# Fitting a nanobody to a BMC domain-containing protein

A surface that mixes hydrophobic side chains, charged groups and exposed backbone poses a threefold problem: a binder must cover the first, complement the second and offer hydrogen bonds to the third, all from a single orientation. The site considered here, formed by helices and strands of a BMC domain-containing protein from Bacillota, was such a surface.

Target sequence: MTYKGALGLIETIGLSPAAAALDAATKTADVTCIGVEKVIGVGKVVSITINLAGDVSAVQAAVESGVNAANLVGTVVSSRVIPRPHSDVEKLISMFDKSKVEKKDEEKIEESKEKKEVKKSKK

Starting nanobody: QVQLVESGGGMVQPGGSLRLSCAASGFLFGFAGLSWVRRAPGKGPEWVSTIYGFRGPPSYADSVKGRFTISRDNAKNTLYLQMNSLKPEDTALYYCARLYISPSGDLSAHWGQGTQVTVSS

Modelled complex:
Amino acid sequence: MTYKGALGLIETIGLSPAAAALDAATKTADVTCIGVEKVIGVGKVVSITINLAGDVSAVQAAVESGVNAANLVGTVVSSRVIPRPHSDVEKLISMFDKSKVEKKDEEKIEESKEKKEVKKSKK
Amino acid sequence: QVQLVESGGGMVQPGGSLRLSCAASGFLFGFAGLSWVRRAPGKGPEWVSTIYGFRGPPSYADSVKGRFTISRDNAKNTLYLQMNSLKPEDTALYYCARLYISPSGDLSAHWGQGTQVTVSS
Repeated sequence: MTYKGALGLIETIGLSPAAAALDAATKTADVTCIGVEKVIGVGKVVSITINLAGDVSAVQAAVESGVNAANLVGTVVSSRVIPRPHSDVEKLISMFDKSKVEKKDEEKIEESKEKKEVKKSKK
Repeated sequence: QVQLVESGGGMVQPGGSLRLSCAASGFLFGFAGLSWVRRAPGKGPEWVSTIYGFRGPPSYADSVKGRFTISRDNAKNTLYLQMNSLKPEDTALYYCARLYISPSGDLSAHWGQGTQVTVSS
């Protein structure tokens, strides 16, 4: 199962406004929290970003409600809604191929360890 | 720093079972979207299953529905894949992956190094 539509991001200072945002957002619209990121910035300020997925209109409503709720408790640093042109599965698979190839080894033709006939491809 | 370490692979006969584990650290595991992706010899990567931490049922590729079960134990920061009724075509290197949104707003992933599953007589 994958989600298409939009991603909503709400970044707050600290966990309390993040929890308020998540609670309000999920009560307001049919969105899924697909992740939460914690970042420790300069001066040990903790920034929390909530990632929400759903249809565009649902994510817009959820982000608006979440930001309003978070601002009653603390500080919202930023928020945004990003369109999603591909499913999570499609994106994951595309990143796998790119990551593994670029990570390295244009020559590790076989992964055991014995590679003598290097008939390389150049690119 | 994010780490994902798969284990539990091995050799098994057709019809057998294995449980894969993915030990995770360096991120808020309980909210993370987590996936299994496999790569068979000579083929491209194939998505197997995804589970999200907050809500919703897990999802599966058609080729594994009814045979594989994805689960997570948030107390142990561990993702699992229970594989039953294994077939030779399930032979692959199995990777766990964590989906996340980067600070710039881009969808990205962290990957483990994989654990080998071999199904043969």

Residues are numbered sequentially along each chain, rather than by an antibody convention. All structures and binding outcomes described here were predicted by computer, and none was measured.

In the starting model, the nanobody's first two binding loops, CDR1 and CDR2, lay against target residues L22, T26, I34 and V36. Its CDR3 reached target L7, E37, N51, K91 and L92, while its framework covered a helical stretch bearing target V89, L92, I93 and F96. Each variant was made from the best design so far, the incumbent, and compared with it.

1. F54I replaced a CDR2 phenylalanine that rested on target L22 and T26. Computed binding was essentially unchanged, and the starting design remained the incumbent. The isoleucine lay against target C33 instead, so one nonpolar contact may have compensated for the loss of others.

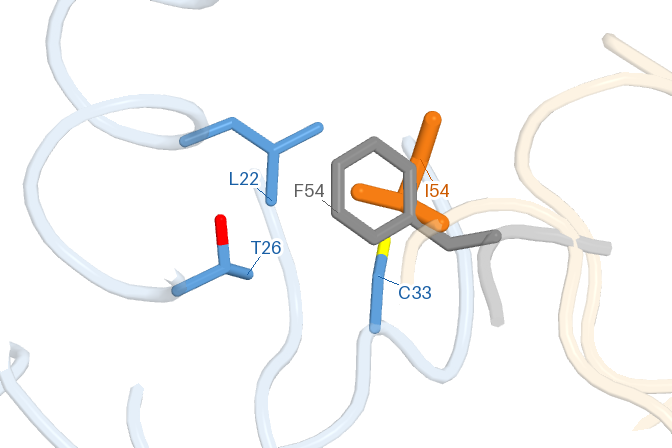
F54I is shown with target L22, T26 and C33, with the old side chain gray, the new one orange and the target's residues blue. Only one of the repeated predictions is pictured each time, with dashes for its possible hydrogen bonds; only those that persist from model to model count as bonds in the text.

2. A32V enlarged a CDR1 alanine that only grazed target I34. Predicted affinity fell sharply, and the alanine was kept. The variant could not be placed reliably on the target. Because the next binder residue, G33, formed a backbone hydrogen bond with target I34, a branched side chain may have crowded a segment that needed to approach closely.

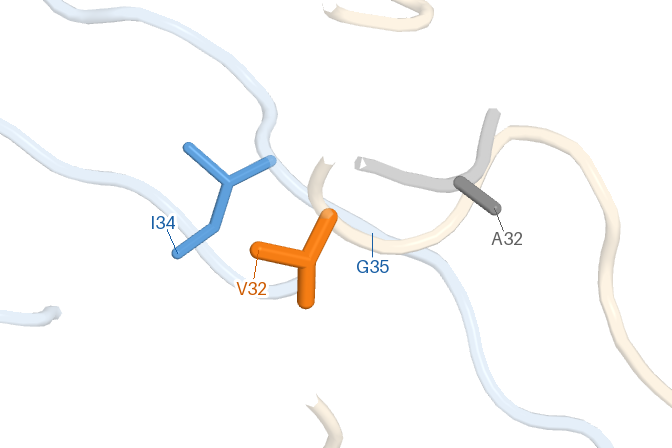
A32V is shown near target I34 and G35, with the variant laid onto the earlier design's pose.

3. S108Y put an aromatic ring in place of a CDR3 serine that brushed target M95. The variant underperformed in silico and was set aside. Its position on the target was uncertain. Although aromatic rings often pair well with methionine, this part of the loop may have lacked room for one.

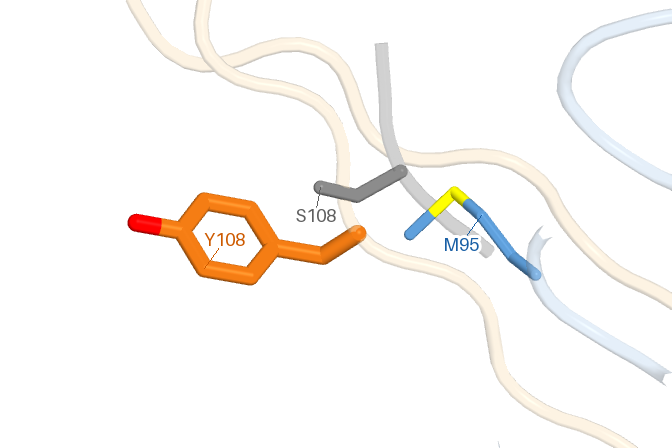
S108Y is shown beside target M95.

4. I101E introduced a carboxylate where a CDR3 isoleucine lay against target L7 and N51. Computed binding went down steeply, and the mutation was rejected. No dependable arrangement of the complex emerged. A likely cost was the removal of water from a charged group beside a largely hydrophobic strand surface.

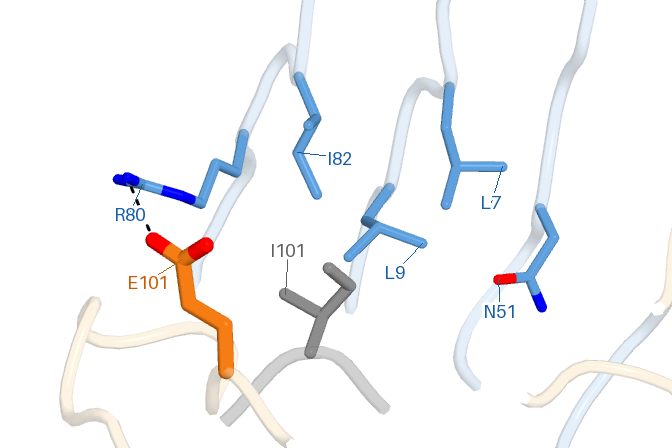
I101E is shown among target L7, L9, N51, R80 and I82.

5. A109I added bulk to a CDR3 alanine in marginal contact with target L92 and M95. The variant was predicted to bind more weakly, so the alanine stayed. The new contacts could not be assigned with confidence. Isoleucine suited these neighbors chemically, which suggested a difficulty of space or loop shape.

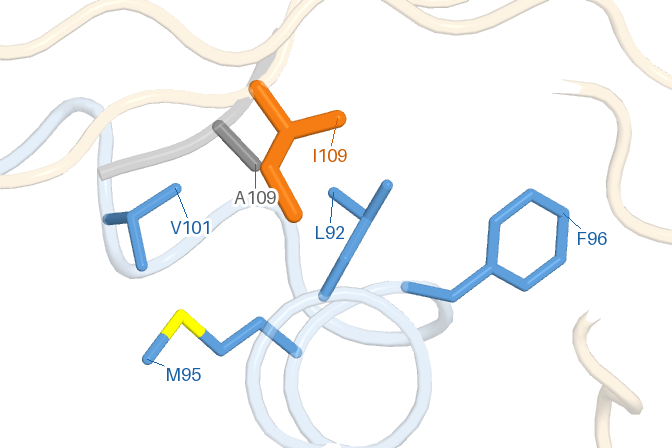
A109I is shown with the target's L92, M95, F96 and V101.

6. F31V shortened a CDR1 side chain that bridged target L22, on a helix, and V36, on a strand. Predicted affinity fell a long way, and the incumbent stood. The model settled on no clear binding mode. Valine probably could not span the same gap, and its branching next to the backbone may also have disturbed the loop.

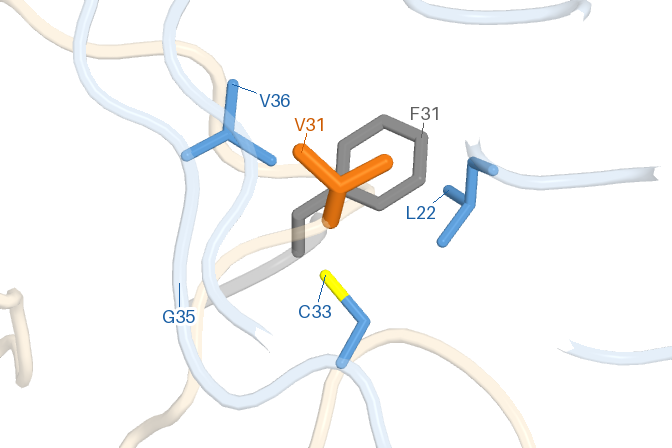
F31V is shown against target L22, C33, G35 and V36.

7. F54G removed the CDR2 side chain that covered target L22 and T26. This variant was predicted to bind worse and was dropped. Its placement was unresolved, but glycine, unlike isoleucine, offered no substitute hydrophobic surface and may have loosened the loop.

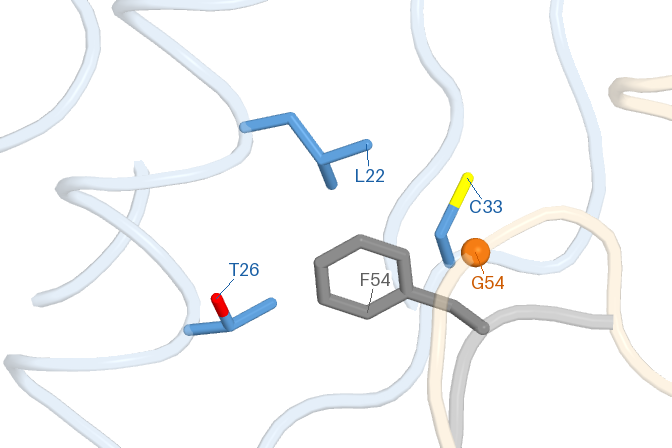
F54G is shown with target L22, T26 and C33.

8. L99F exchanged a CDR3 leucine, seated against target L92, for a larger aromatic residue. Computed binding went down, and the leucine was retained. With no trustworthy geometry to inspect, one could only infer that a flat, rigid ring fitted the target helix less well than leucine did.

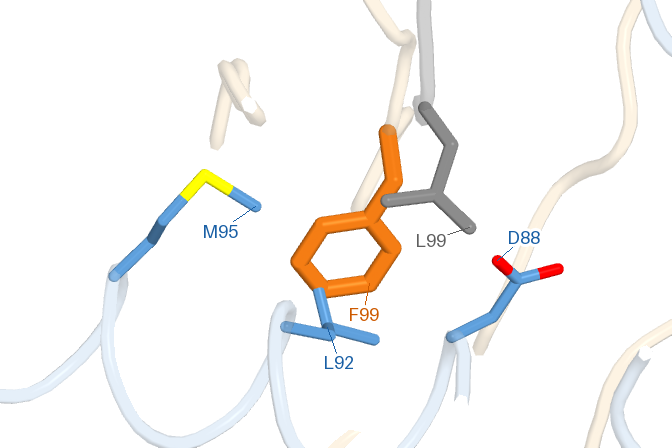
L99F is shown near target D88, L92 and M95, with the variant laid onto the earlier design's pose.

9. R55L replaced a CDR2 arginine that had no persistent partner on the target. The variant underperformed by a wide margin in silico and was discarded. It yielded no well-defined complex, and the starting contacts did not explain the loss. The positive charge may have mattered through transient or longer-range attraction.

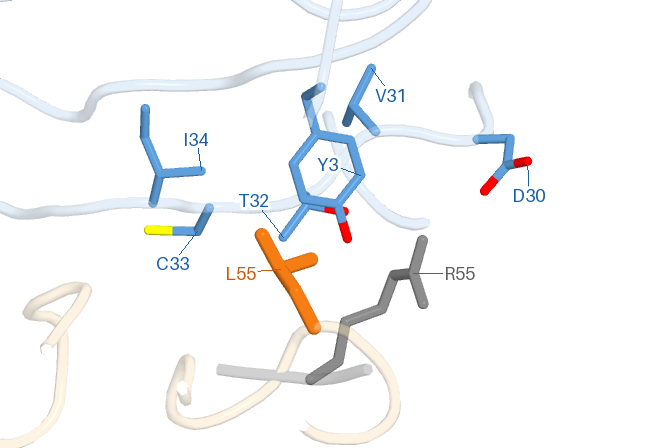
R55L is shown near target Y3, D30, T32 and I34, with the variant laid onto the earlier design's pose.

10. I101F placed a ring at the CDR3 position that touched target L7 and N51. Predicted affinity held about level, leaving the incumbent in place. The phenylalanine kept both partners and reached target I34 and R84, while binder L107 gained contact with target M95. However, the backbone hydrogen bond between binder G33 and target I34 disappeared, and this loss may have offset the wider packing.

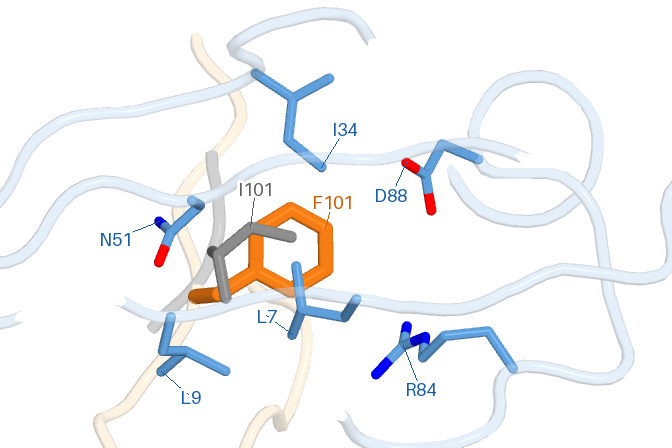
I101F is shown among target L7, L9, I34, N51, R84 and D88.

11. F31N substituted a polar amide for the CDR1 ring lying on target L22 and V36. The variant was predicted to bind more weakly and was not adopted. Its orientation remained in doubt. Asparagine presumably covered these hydrophobic residues poorly, yet it cost less than valine had, so hydrophobicity alone did not account for this position's preferences.

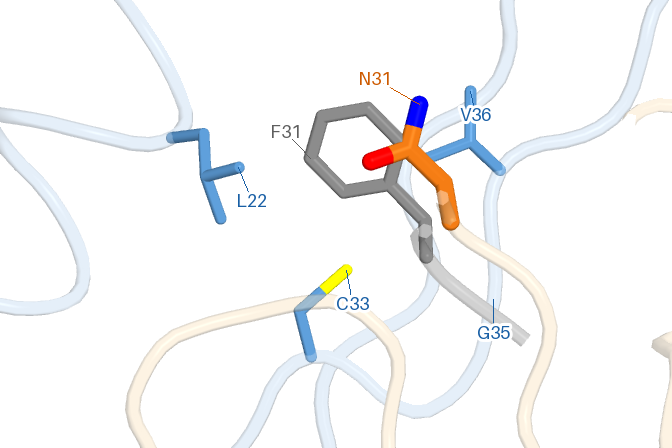
F31N is shown against target L22, C33, G35 and V36.

12. F54M put a flexible thioether in place of the CDR2 ring that met target L22 and T26. Computed binding dropped markedly, and the phenylalanine stayed. No reliable contacts were available to explain why methionine fared worse even than glycine. The contrast with isoleucine suggested that shape mattered here as well as nonpolar character.

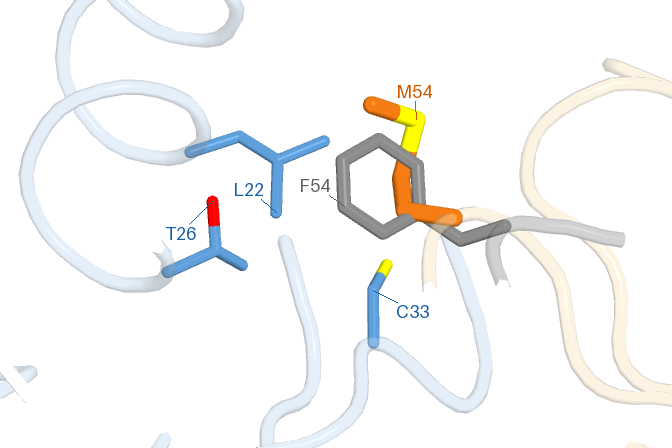
F54M is shown with target L22, T26 and C33.

13. P57G replaced a CDR2 proline that made no lasting contact with the target. Predicted affinity rose, and the variant became the incumbent. The glycine had no steady partner either, but a backbone hydrogen bond appeared between binder F31 and target G35. Releasing proline's constraint on the backbone may have let the neighboring loops settle more favorably against the target strand.

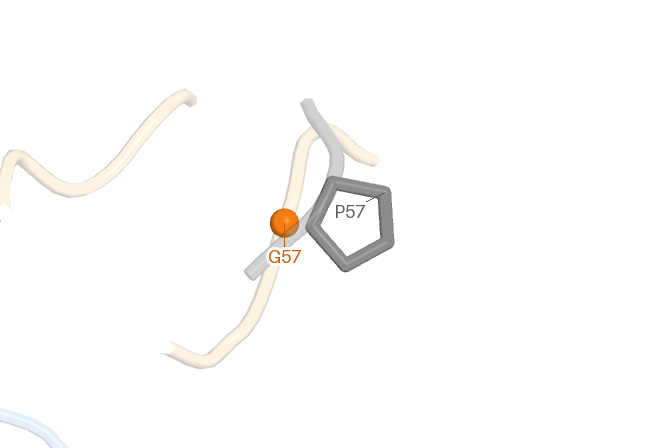
P57G is shown with no target residue close enough to be drawn.

14. I101Q introduced an amide where the incumbent's CDR3 isoleucine now touched target L7, L9 and N51. The variant was predicted to bind worse and was rejected. Glutamine contacted target L7 and I34 but gave up L9 and N51, and binder F31 lost both its packing and its hydrogen bond with target G35. Like glutamate, this long polar side chain seemed ill suited to the leucine patch.

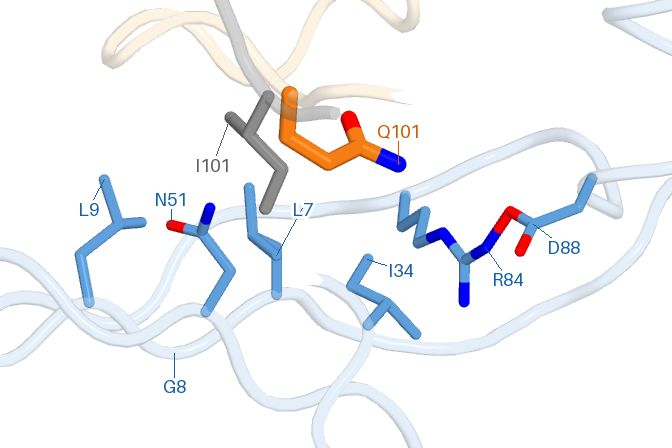
I101Q is shown among target L7, L9, I34 and N51.

15. I101V trimmed one carbon from the same isoleucine, which rested on target L7, L9 and N51. The variant outperformed the incumbent in silico, and the mutation was carried forward with P57G. Valine kept the same partners, so the contacts alone did not explain the gain. Its compact shape may have covered the patch with less strain.

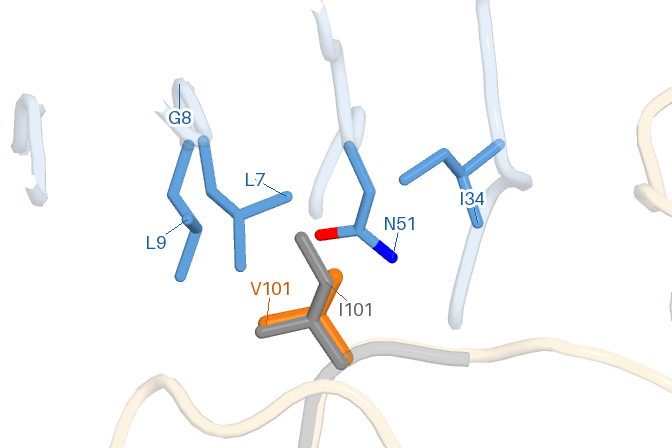
I101V is shown with target L7, G8, L9, I34 and N51.

16. G33A added a methyl group to the CDR1 glycine whose backbone was hydrogen-bonded to that of target I34. Computed binding went up, and the mutation joined P57G and I101V in a new incumbent. Alanine preserved the bond and also packed against I34, although binder W111 lost a contact with target K100. The methyl group probably filled a small gap and may have steadied the backbone.

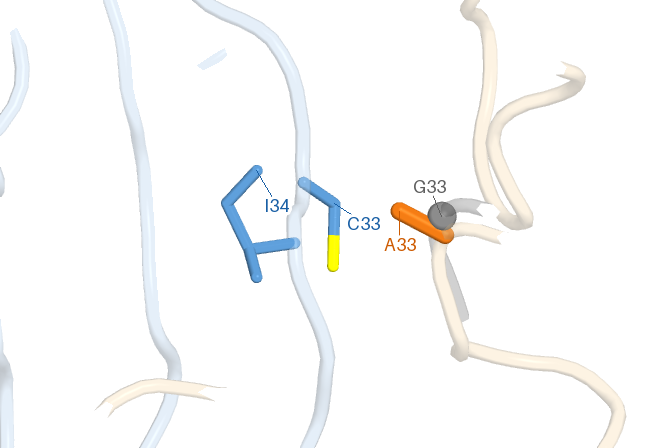
G33A is shown beside target C33 and I34.

17. V101L lengthened the CDR3 side chain that met target L7, L9 and N51. Predicted affinity fell, and the valine was kept. Leucine touched the same residues, so the contacts left the difference unexplained. Moving the branch point away from the backbone may have spoiled the fit. Size alone was an unlikely cause, since phenylalanine had earlier matched isoleucine.

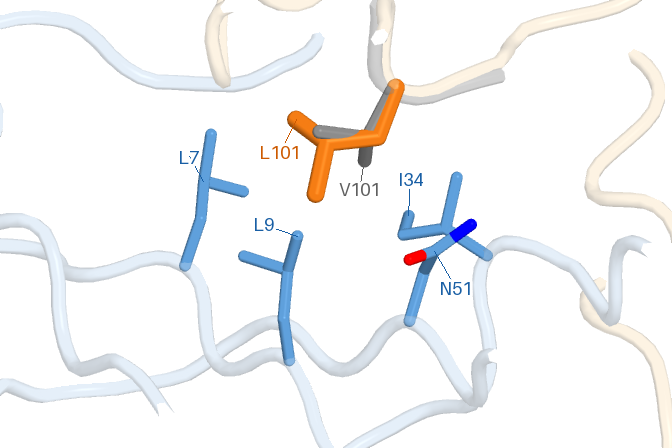
V101L is shown with target L7, L9, I34 and N51.

18. L107F enlarged a CDR3 leucine that lay along target D88 and K91. The variant underperformed in silico, and the incumbent was retained. The ring kept target K91 and reached L7, R84 and M95, but left D88. It may have drawn the loop into a less favorable position, so that touching more of the target brought no benefit.

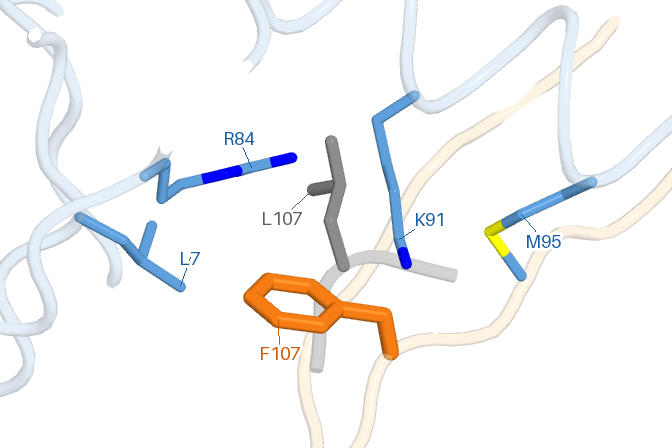
L107F is shown with target L7, R84, K91 and M95, with the old binder laid onto the new pose.

The best design overall combined G33A, P57G and I101V. It was predicted to bind far better than the starting nanobody, although its interface was modelled with only moderate confidence.

Final nanobody: QVQLVESGGGMVQPGGSLRLSCAASGFLFGFAALSWVRRAPGKGPEWVSTIYGFRGGPSYADSVKGRFTISRDNAKNTLYLQMNSLKPEDTALYYCARLYVSPSGDLSAHWGQGTQVTVSS

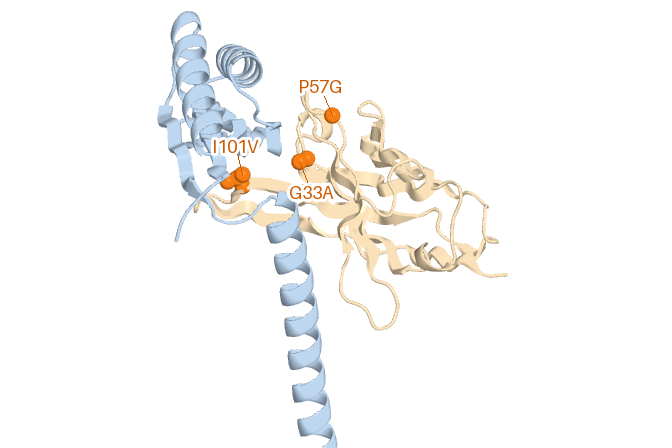
The whole final complex is shown with the target pale blue, the binder pale orange and the side chains that differ from the start as orange spheres.

Taken together, the predictions favored closely fitted hydrophobic contacts around a backbone hydrogen bond to target I34. In CDR1, this meant phenylalanine at position 31, spanning target L22 and V36, and small alanines at 32 and 33. In CDR2, it meant phenylalanine or isoleucine at 54, glycine rather than proline at 57, and arginine at 55. In the final model that arginine formed a salt bridge with target D23 and a hydrogen bond with target T26, despite the nearby positive charge of target K27, which offered a possible reason for its importance.

In CDR3, the predictions favored a compact valine at 101 against target L7, L9 and N51, with leucines at 99 and 107 against the target's helical residues. Binder R98 paired with target E37, and framework residues V37, R39, P45, W47, Y95 and W111 covered the patch formed by target V89, L92, I93 and F96. These contacts appeared in both the starting and final models, but the residues making them were never varied.

The changes to avoid, on this computed evidence, were long polar or acidic side chains at binder position 101, loss of the ring at 31 or the arginine at 55, glycine or methionine at 54, and added bulk at 32, 99, 107, 108 or 109. Predicted affinity for this target rose through small adjustments of side-chain size and backbone freedom that left the main hydrophobic contacts in place.